User: The target is ParE, a plasmid stabilization system protein from Bacteroidales: MVIKWLAPSRQSLKDIVAYYKKEYAENAALKLITEIRTSVERLKEFPELAAVEPLLMSRDKTYRSLVVTKTYKVIYYIENDIINISDIWDCRQSPETNKKKIKE
The starting nanobody is: QVQLQESGGGLVQAGGSLRLSCTTSGLTSSIYSLSWFRQAPGEEREFVGAISRSSGSTDYADSVKGRFTISRDNAKNTFYLQMNSLKTEDTAVYYCAALVRDPRTGSPGPVYWGQGTQVTVSS

Predicted structure:
Amino acid sequence: MVIKWLAPSRQSLKDIVAYYKKEYAENAALKLITEIRTSVERLKEFPELAAVEPLLMSRDKTYRSLVVTKTYKVIYYIENDIINISDIWDCRQSPETNKKKIKE
Amino acid sequence: QVQLQESGGGLVQAGGSLRLSCTTSGLTSSIYSLSWFRQAPGEEREFVGAISRSSGSTDYADSVKGRFTISRDNAKNTFYLQMNSLKTEDTAVYYCAALVRDPRTGSPGPVYWGQGTQVTVSS
Repeated sequence: MVIKWLAPSRQSLKDIVAYYKKEYAENAALKLITEIRTSVERLKEFPELAAVEPLLMSRDKTYRSLVVTKTYKVIYYIENDIINISDIWDCRQSPETNKKKIKE
Repeated sequence: QVQLQESGGGLVQAGGSLRLSCTTSGLTSSIYSLSWFRQAPGEEREFVGAISRSSGSTDYADSVKGRFTISRDNAKNTFYLQMNSLKTEDTAVYYCAALVRDPRTGSPGPVYWGQGTQVTVSS
């Protein structure tokens, strides 16, 4: 299967770097992103590794959430043998804030 | 497109020191950070430490803090892991990993991995 990083997920990665850089913690951001990308590569072998995301069960697509750290998870769906990385959620934010980032 | 090659692994007695090297090639100007990871047999890959390319700042896992130091030599495109006061639990395959900027989108990623170098600490 092929992994496709959708625009919101790419923006989330940039935002993580920008936020942690402002907090003088750039190494923490780079470690986190390294872990996120490494975990996502596992989906090529195990595409249904992560559970269906309960907060998005009403959407058209079947979203799954891959837990990467205590505070971050990757939101994705599988379509036409493509693993679509839709967003990166910071689980410290409200469920409502995170849900709004996924419109379909 | 970044290629990584680790070297400097080997057998060392507990309390000893060892220096690992990670030589980088290809589009090395695109590297955001270089990280060291390690993996013992039957265990998950564990973060050891990292250095930011832009700031040169370093960070370490608690288990190695104060004993391990990451440095770089920009002229040689090489990063080092200096390991002091080694313990038997430091025995693992050590990997370097580079987080690279995607030139098409500017997004952080992908991650490139070296092949690993074995470190064995005997009692």
How does it sit?

Advisor: Against a helical surface. Numbering sequentially along each chain, CDR1's Tyr32 and Ser33 rest on target Leu30, while CDR2 serines hydrogen-bond to target Glu26 and Asn27. CDR3 reaches target Arg10, Leu13, Lys14, Val17, Ile33 and Arg37, and framework aromatics cover target Lys31, Thr34 and Thr38. All structures and binding changes here are computed, not measured.

User: Would the Y32R, I51V mutant bind better or worse than the start?

Advisor: Far worse, by prediction, with no reliable pose. Tyr32 lies against target Leu30, which probably suits a ring better than a charge, though Ile51, grazing target Asn27, also changes.

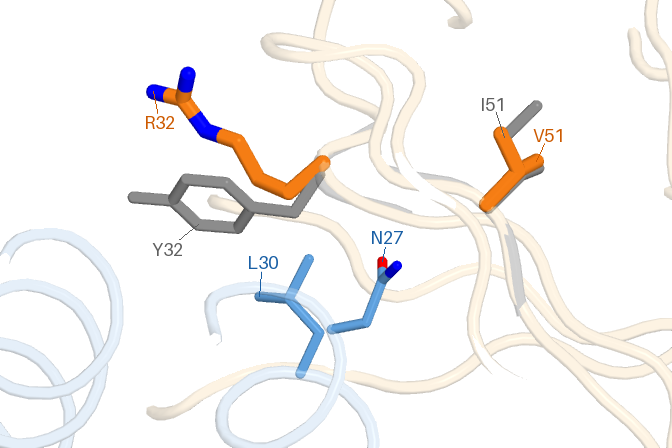
Y32R and I51V overlaid on the earlier pose near Asn27 and Leu30, with old side chains gray, new ones orange and target residues blue. The close-ups each come from a single predicted structure, whose polar contacts are dashed; the description keeps to bonds found in a majority of the models.

User: How do S52H and G106D affect binding strength?

Advisor: Predicted strength decreases, and the pose becomes uncertain. Histidine may not reproduce Ser52's hydrogen bonds to target Glu26 and Asn27. Gly106 only brushes target Lys14.

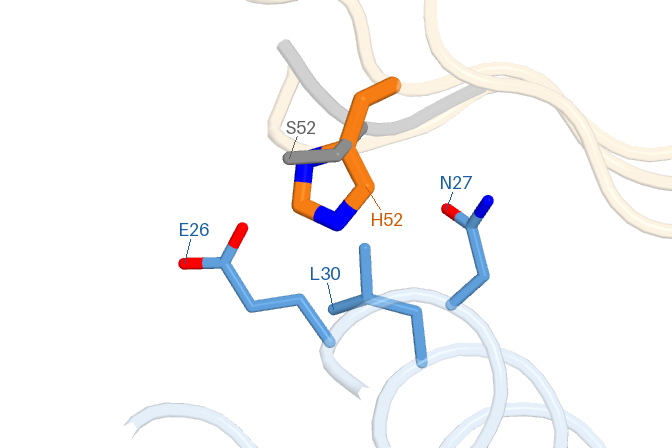
S52H near target Glu26, Asn27 and Leu30.

User: What is the effect of A50E with P110D?

Advisor: Negative, strongly so in the prediction. Ala50 and Pro110 hardly reach target Asn27 and Arg37, respectively. No dependable pose emerges, but burying new carboxylates could be costly.

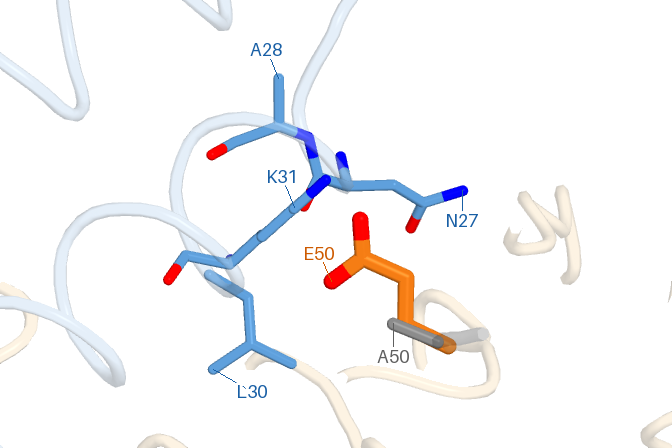
A50E near target Asn27, Leu30 and Lys31.

User: Is T105S with P108R better or worse?

Advisor: Predicted far worse, without a trustworthy pose. Thr105 contacts target Arg10 and Lys14, while Pro108 nestles among target Leu13, Lys14, Val17 and Ile33. Arginine seems ill suited to that largely hydrophobic patch with positive charges around it.

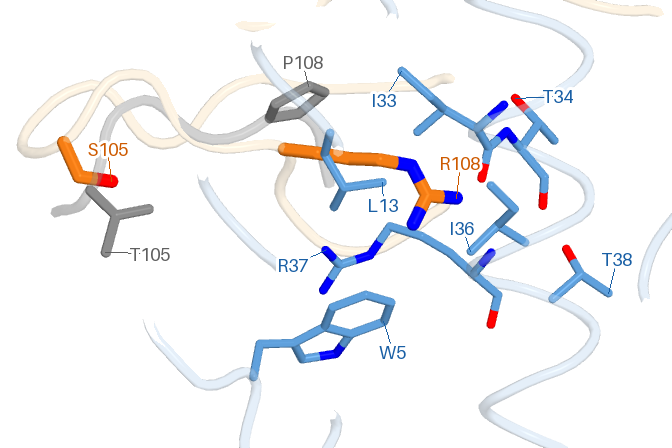
P108R and T105S overlaid on the earlier pose, with target Leu13, Ile33 and Arg37.

User: What do S33Y and V111L do to binding?

Advisor: Modelled strength increases, making this the running best. Tyr33 extends serine's contact with target Leu30 to Lys31, and Leu111 extends valine's contact with target Thr34 to Arg37. Binder Glu44 and Asp59 gain salt bridges to target Arg42 and Lys31, although CDR2 loses some hydrogen bonds. The larger side chains probably fill the interface better, but share the credit.

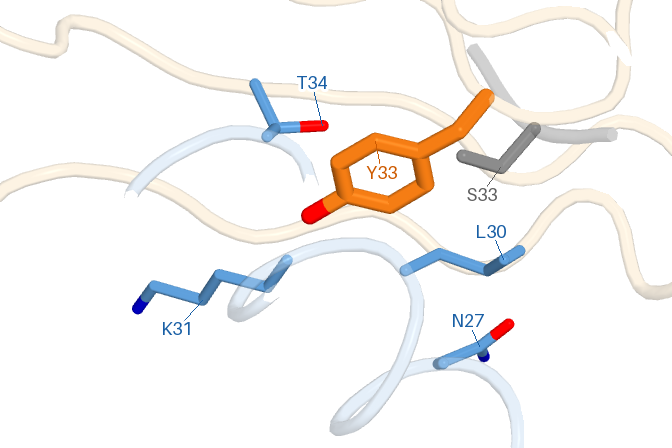
S33Y near target Asn27, Leu30, Lys31 and Thr34.

User: Building on that, what is the effect of S52G with P110T?

Advisor: Negative, as predicted. Glycine gives up Ser52's hydrogen bond to target Asn27 and offers no packing in return, a plausible cost. Thr110, like proline, only skims target Arg37.

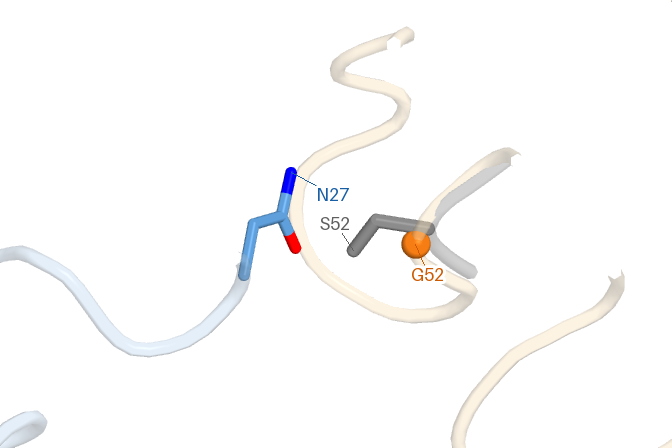
S52G beside target Asn27.

User: Would S57Q with P108G bind better or worse than the running best?

Advisor: Far worse, the prediction says, and its placement is unclear. Ser57 hydrogen-bonds to target Asn27, which a longer glutamine may not manage. Glycine removes Pro108's packing ring and probably loosens CDR3.

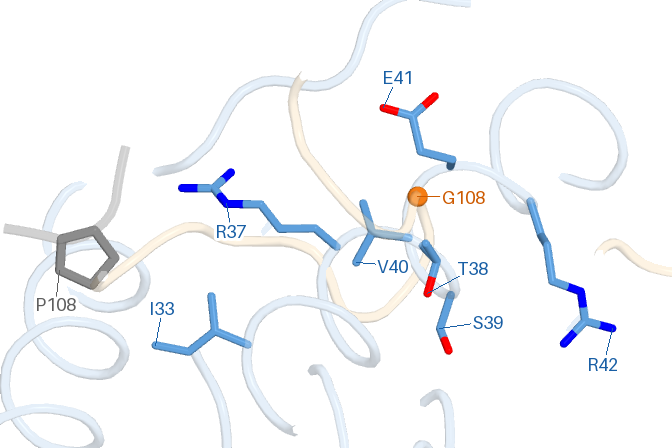
P108G overlaid on the earlier pose, with target Ile33, Arg37 and Thr38.

User: How do P108Y and G109Y change binding strength?

Advisor: Computed strength falls sharply, with no convincing pose. Gly109's backbone hydrogen-bonds to target Arg37, so this stretch runs close to the helix and may lack room for two aromatic rings.

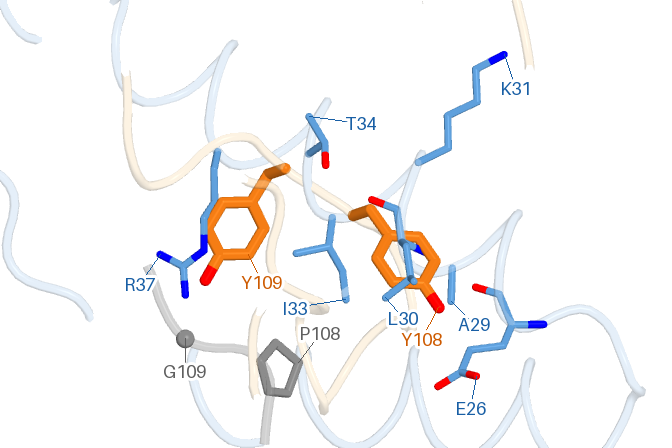
P108Y and G109Y overlaid on the earlier pose, with target Leu30, Ile33 and Arg37.

User: And the effect of Y33F with S107F?

Advisor: Strongly negative in the model. Phe33 keeps target Leu30 and Lys31 and adds Asn27, while Phe107 extends serine's contact with target Lys14 to Arg10 and Leu13. These added contacts don't explain the loss.

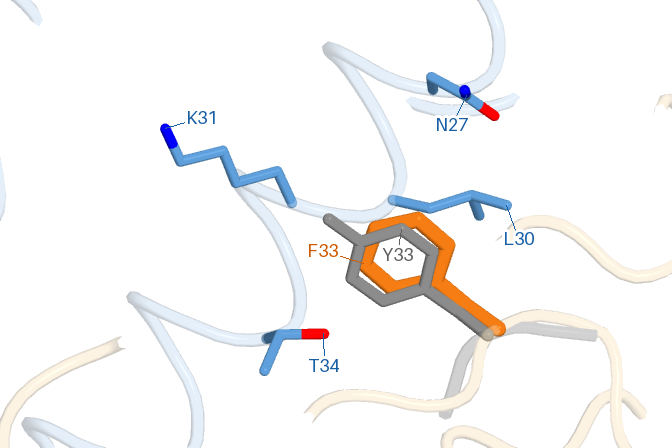
Y33F near target Asn27, Leu30 and Lys31.

User: Is the G109N, P110S mutant better or worse?

Advisor: It is expected to be far worse, and finds no reliable pose. Replacing glycine and proline together could reshape the backbone that hydrogen-bonds to target Arg37.

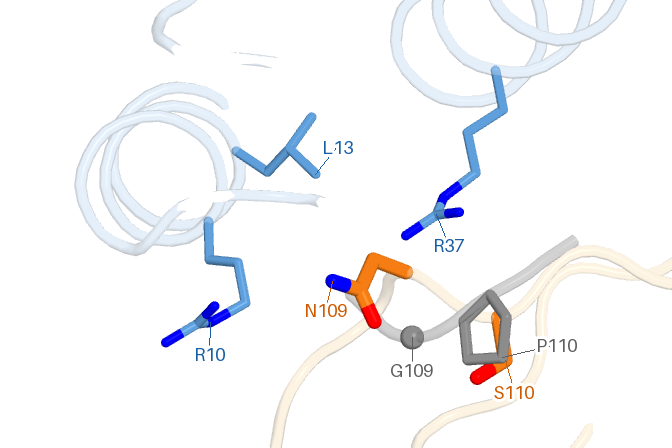
G109N and P110S near target Arg10, Leu13 and Arg37.

User: What is the impact of Y33N with G106D?

Advisor: Predicted binding weakens. Asn33 retains target Leu30 but loses Lys31, and Asp106 just reaches target Lys14, where glycine makes no lasting contact. Binder Ser52 and Gly109 also lose hydrogen bonds, and new CDR3 packing on target Arg10 apparently cannot compensate.

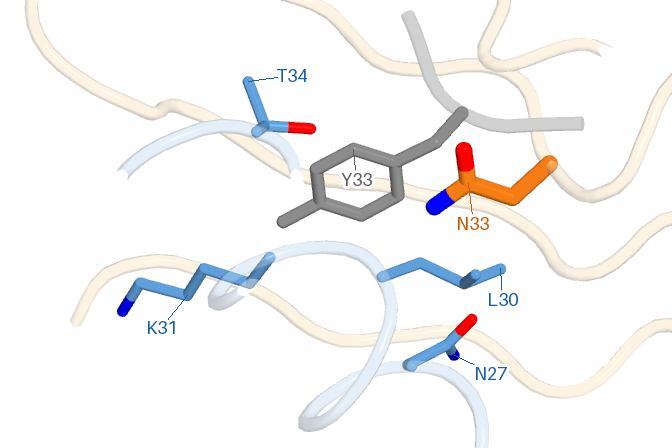
Y33N near target Leu30 and Lys31.

User: S107R with P108I?

Advisor: Negative, by a large predicted margin, with the pose unresolved. Arginine brings positive charge where Ser107 meets target Lys14. Isoleucine stays hydrophobic but lacks proline's backbone constraint, so either mutation could be responsible.

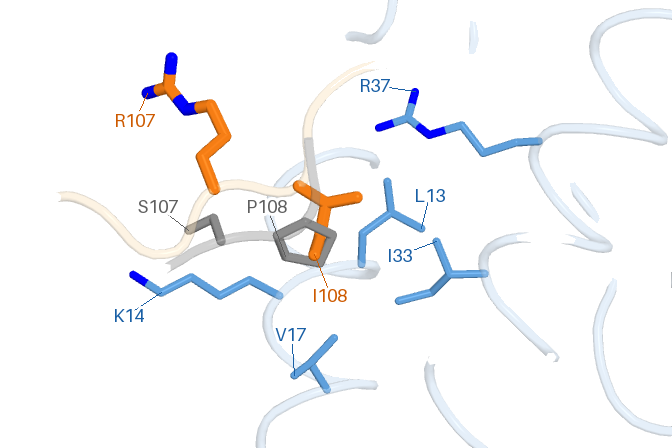
P108I and S107R near target Leu13, Lys14, Val17 and Ile33.

User: Does Y33D with T105L bind better or worse?

Advisor: Far worse, as modelled, with no dependable pose. Thr105 has no persistent target contact in the running best, so suspicion falls on trading Tyr33's ring for a charge beside target Leu30.

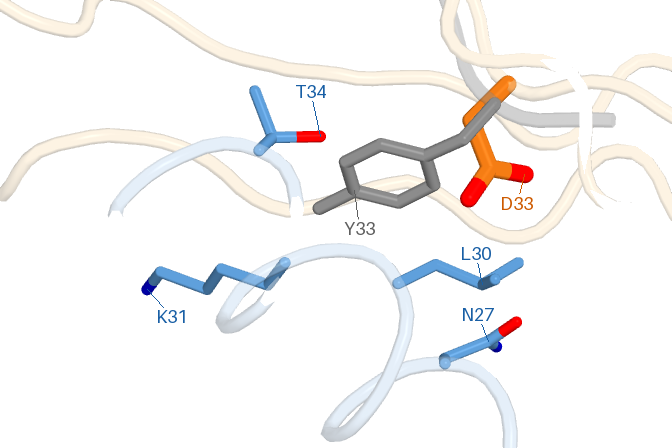
Y33D overlaid on the earlier pose near target Leu30 and Lys31.

User: How do S54Y and P108F affect binding?

Advisor: Computed strength decreases. Tyr54 loses serine's faint contact with target Glu26. Phe108 keeps target Val17 and Ile33 and hydrogen-bonds to Arg37 through its backbone, but trades Leu13 and Lys14 for Leu30. The larger ring seems to fit differently from proline.

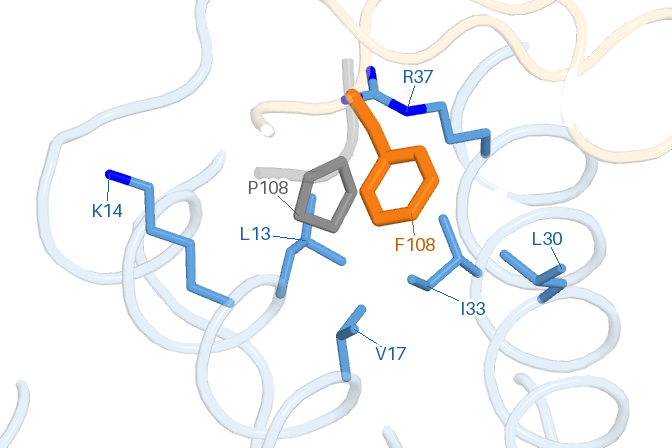
P108F among target Leu13, Lys14, Val17, Leu30 and Ile33.

User: What is the effect of S54H with G109Q?

Advisor: Heavily negative, by prediction, and the pose is uncertain. Ser54 scarcely meets target Glu26, so the likelier problem is adding a side chain where Gly109 approaches target Arg37.

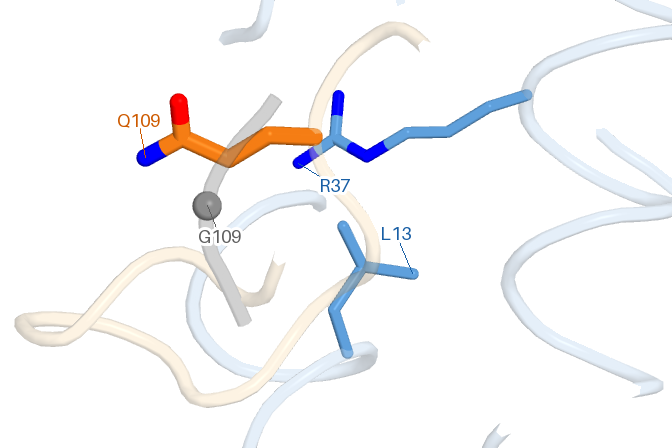
G109Q overlaid on the earlier pose near target Leu13 and Arg37.

User: Would S52I with G106D bind better or worse?

Advisor: Far better, by prediction, so it becomes the running best. Ile52 exchanges serine's hydrogen bond to target Asn27 for packing against Glu26, Asn27 and Leu30. Binder Tyr32 gains a hydrogen bond to target Glu26, although Asp59's salt bridge and Gly109's hydrogen bond disappear. Asp106 only grazes target Lys14 and also appears in two weaker mutants, so isoleucine is the likelier contributor, though it is never tested alone.

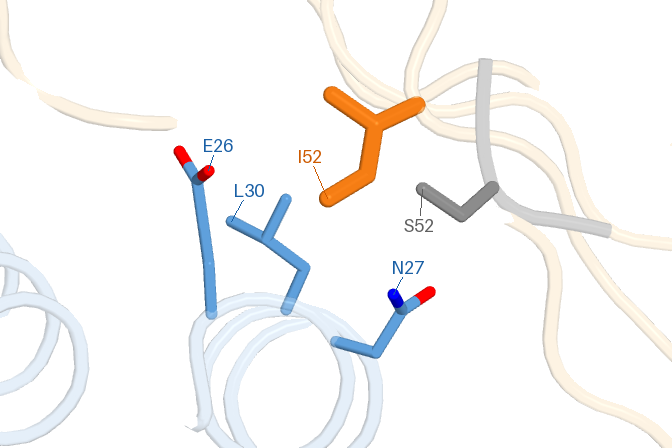
S52I against target Glu26, Asn27 and Leu30.

User: From there, what is the impact of Y33G with P110L?

Advisor: Predicted strength drops steeply. Gly33 loses target Lys31 and nearly all contact with Leu30, probably leaving a gap. Leu110 remains as peripheral as proline, and binder Pro108 loses its backbone hydrogen bond to target Arg37.

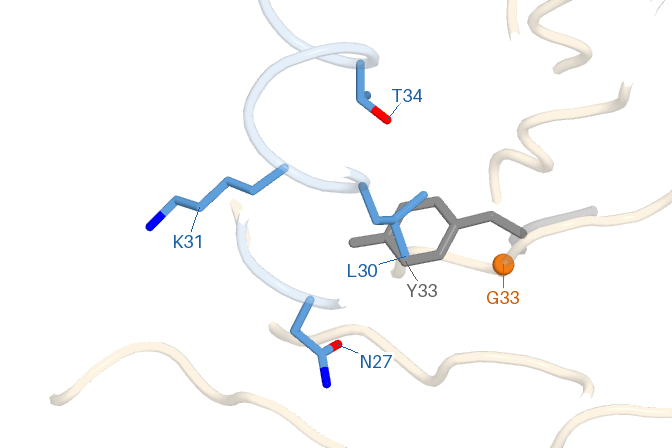
Y33G near target Leu30 and Lys31.

User: Which design is best overall, and what does this target want?

Advisor: The best carries S33Y, S52I, G106D and V111L, and is predicted to bind far better than the start, with a confidently modelled interface: QVQLQESGGGLVQAGGSLRLSCTTSGLTSSIYYLSWFRQAPGEEREFVGAIIRSSGSTDYADSVKGRFTISRDNAKNTFYLQMNSLKTEDTAVYYCAALVRDPRTDSPGPLYWGQGTQVTVSS

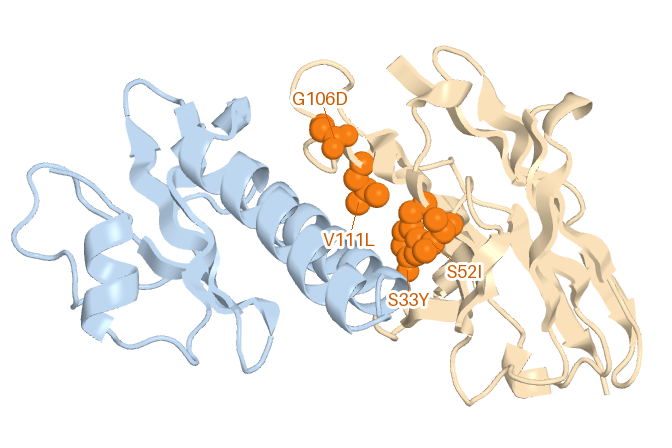
The final complex, target pale blue and binder pale orange, with side chains changed from the start as orange spheres.

Because the mutations come in pairs, individual preferences are inferences. The predictions favor enclosing target Leu30 with binder Tyr32, Tyr33 and Ile52, the tyrosines also reaching target Glu26 and Lys31. Binder Ser57 supplies a small polar partner for target Asn27, and framework Phe37 and Phe47 cover target Thr34 and Lys31.

In CDR3, they favor compact, rigid Pro108 against target Leu13, Lys14, Val17 and Ile33, flanked by small Ser107 and Gly109, with hydrophobic Leu111 over target Thr34 and Arg37. They argue against shrinking Tyr33, placing charges beside target Leu30, enlarging Ser107, or replacing Pro108, Gly109 or Pro110.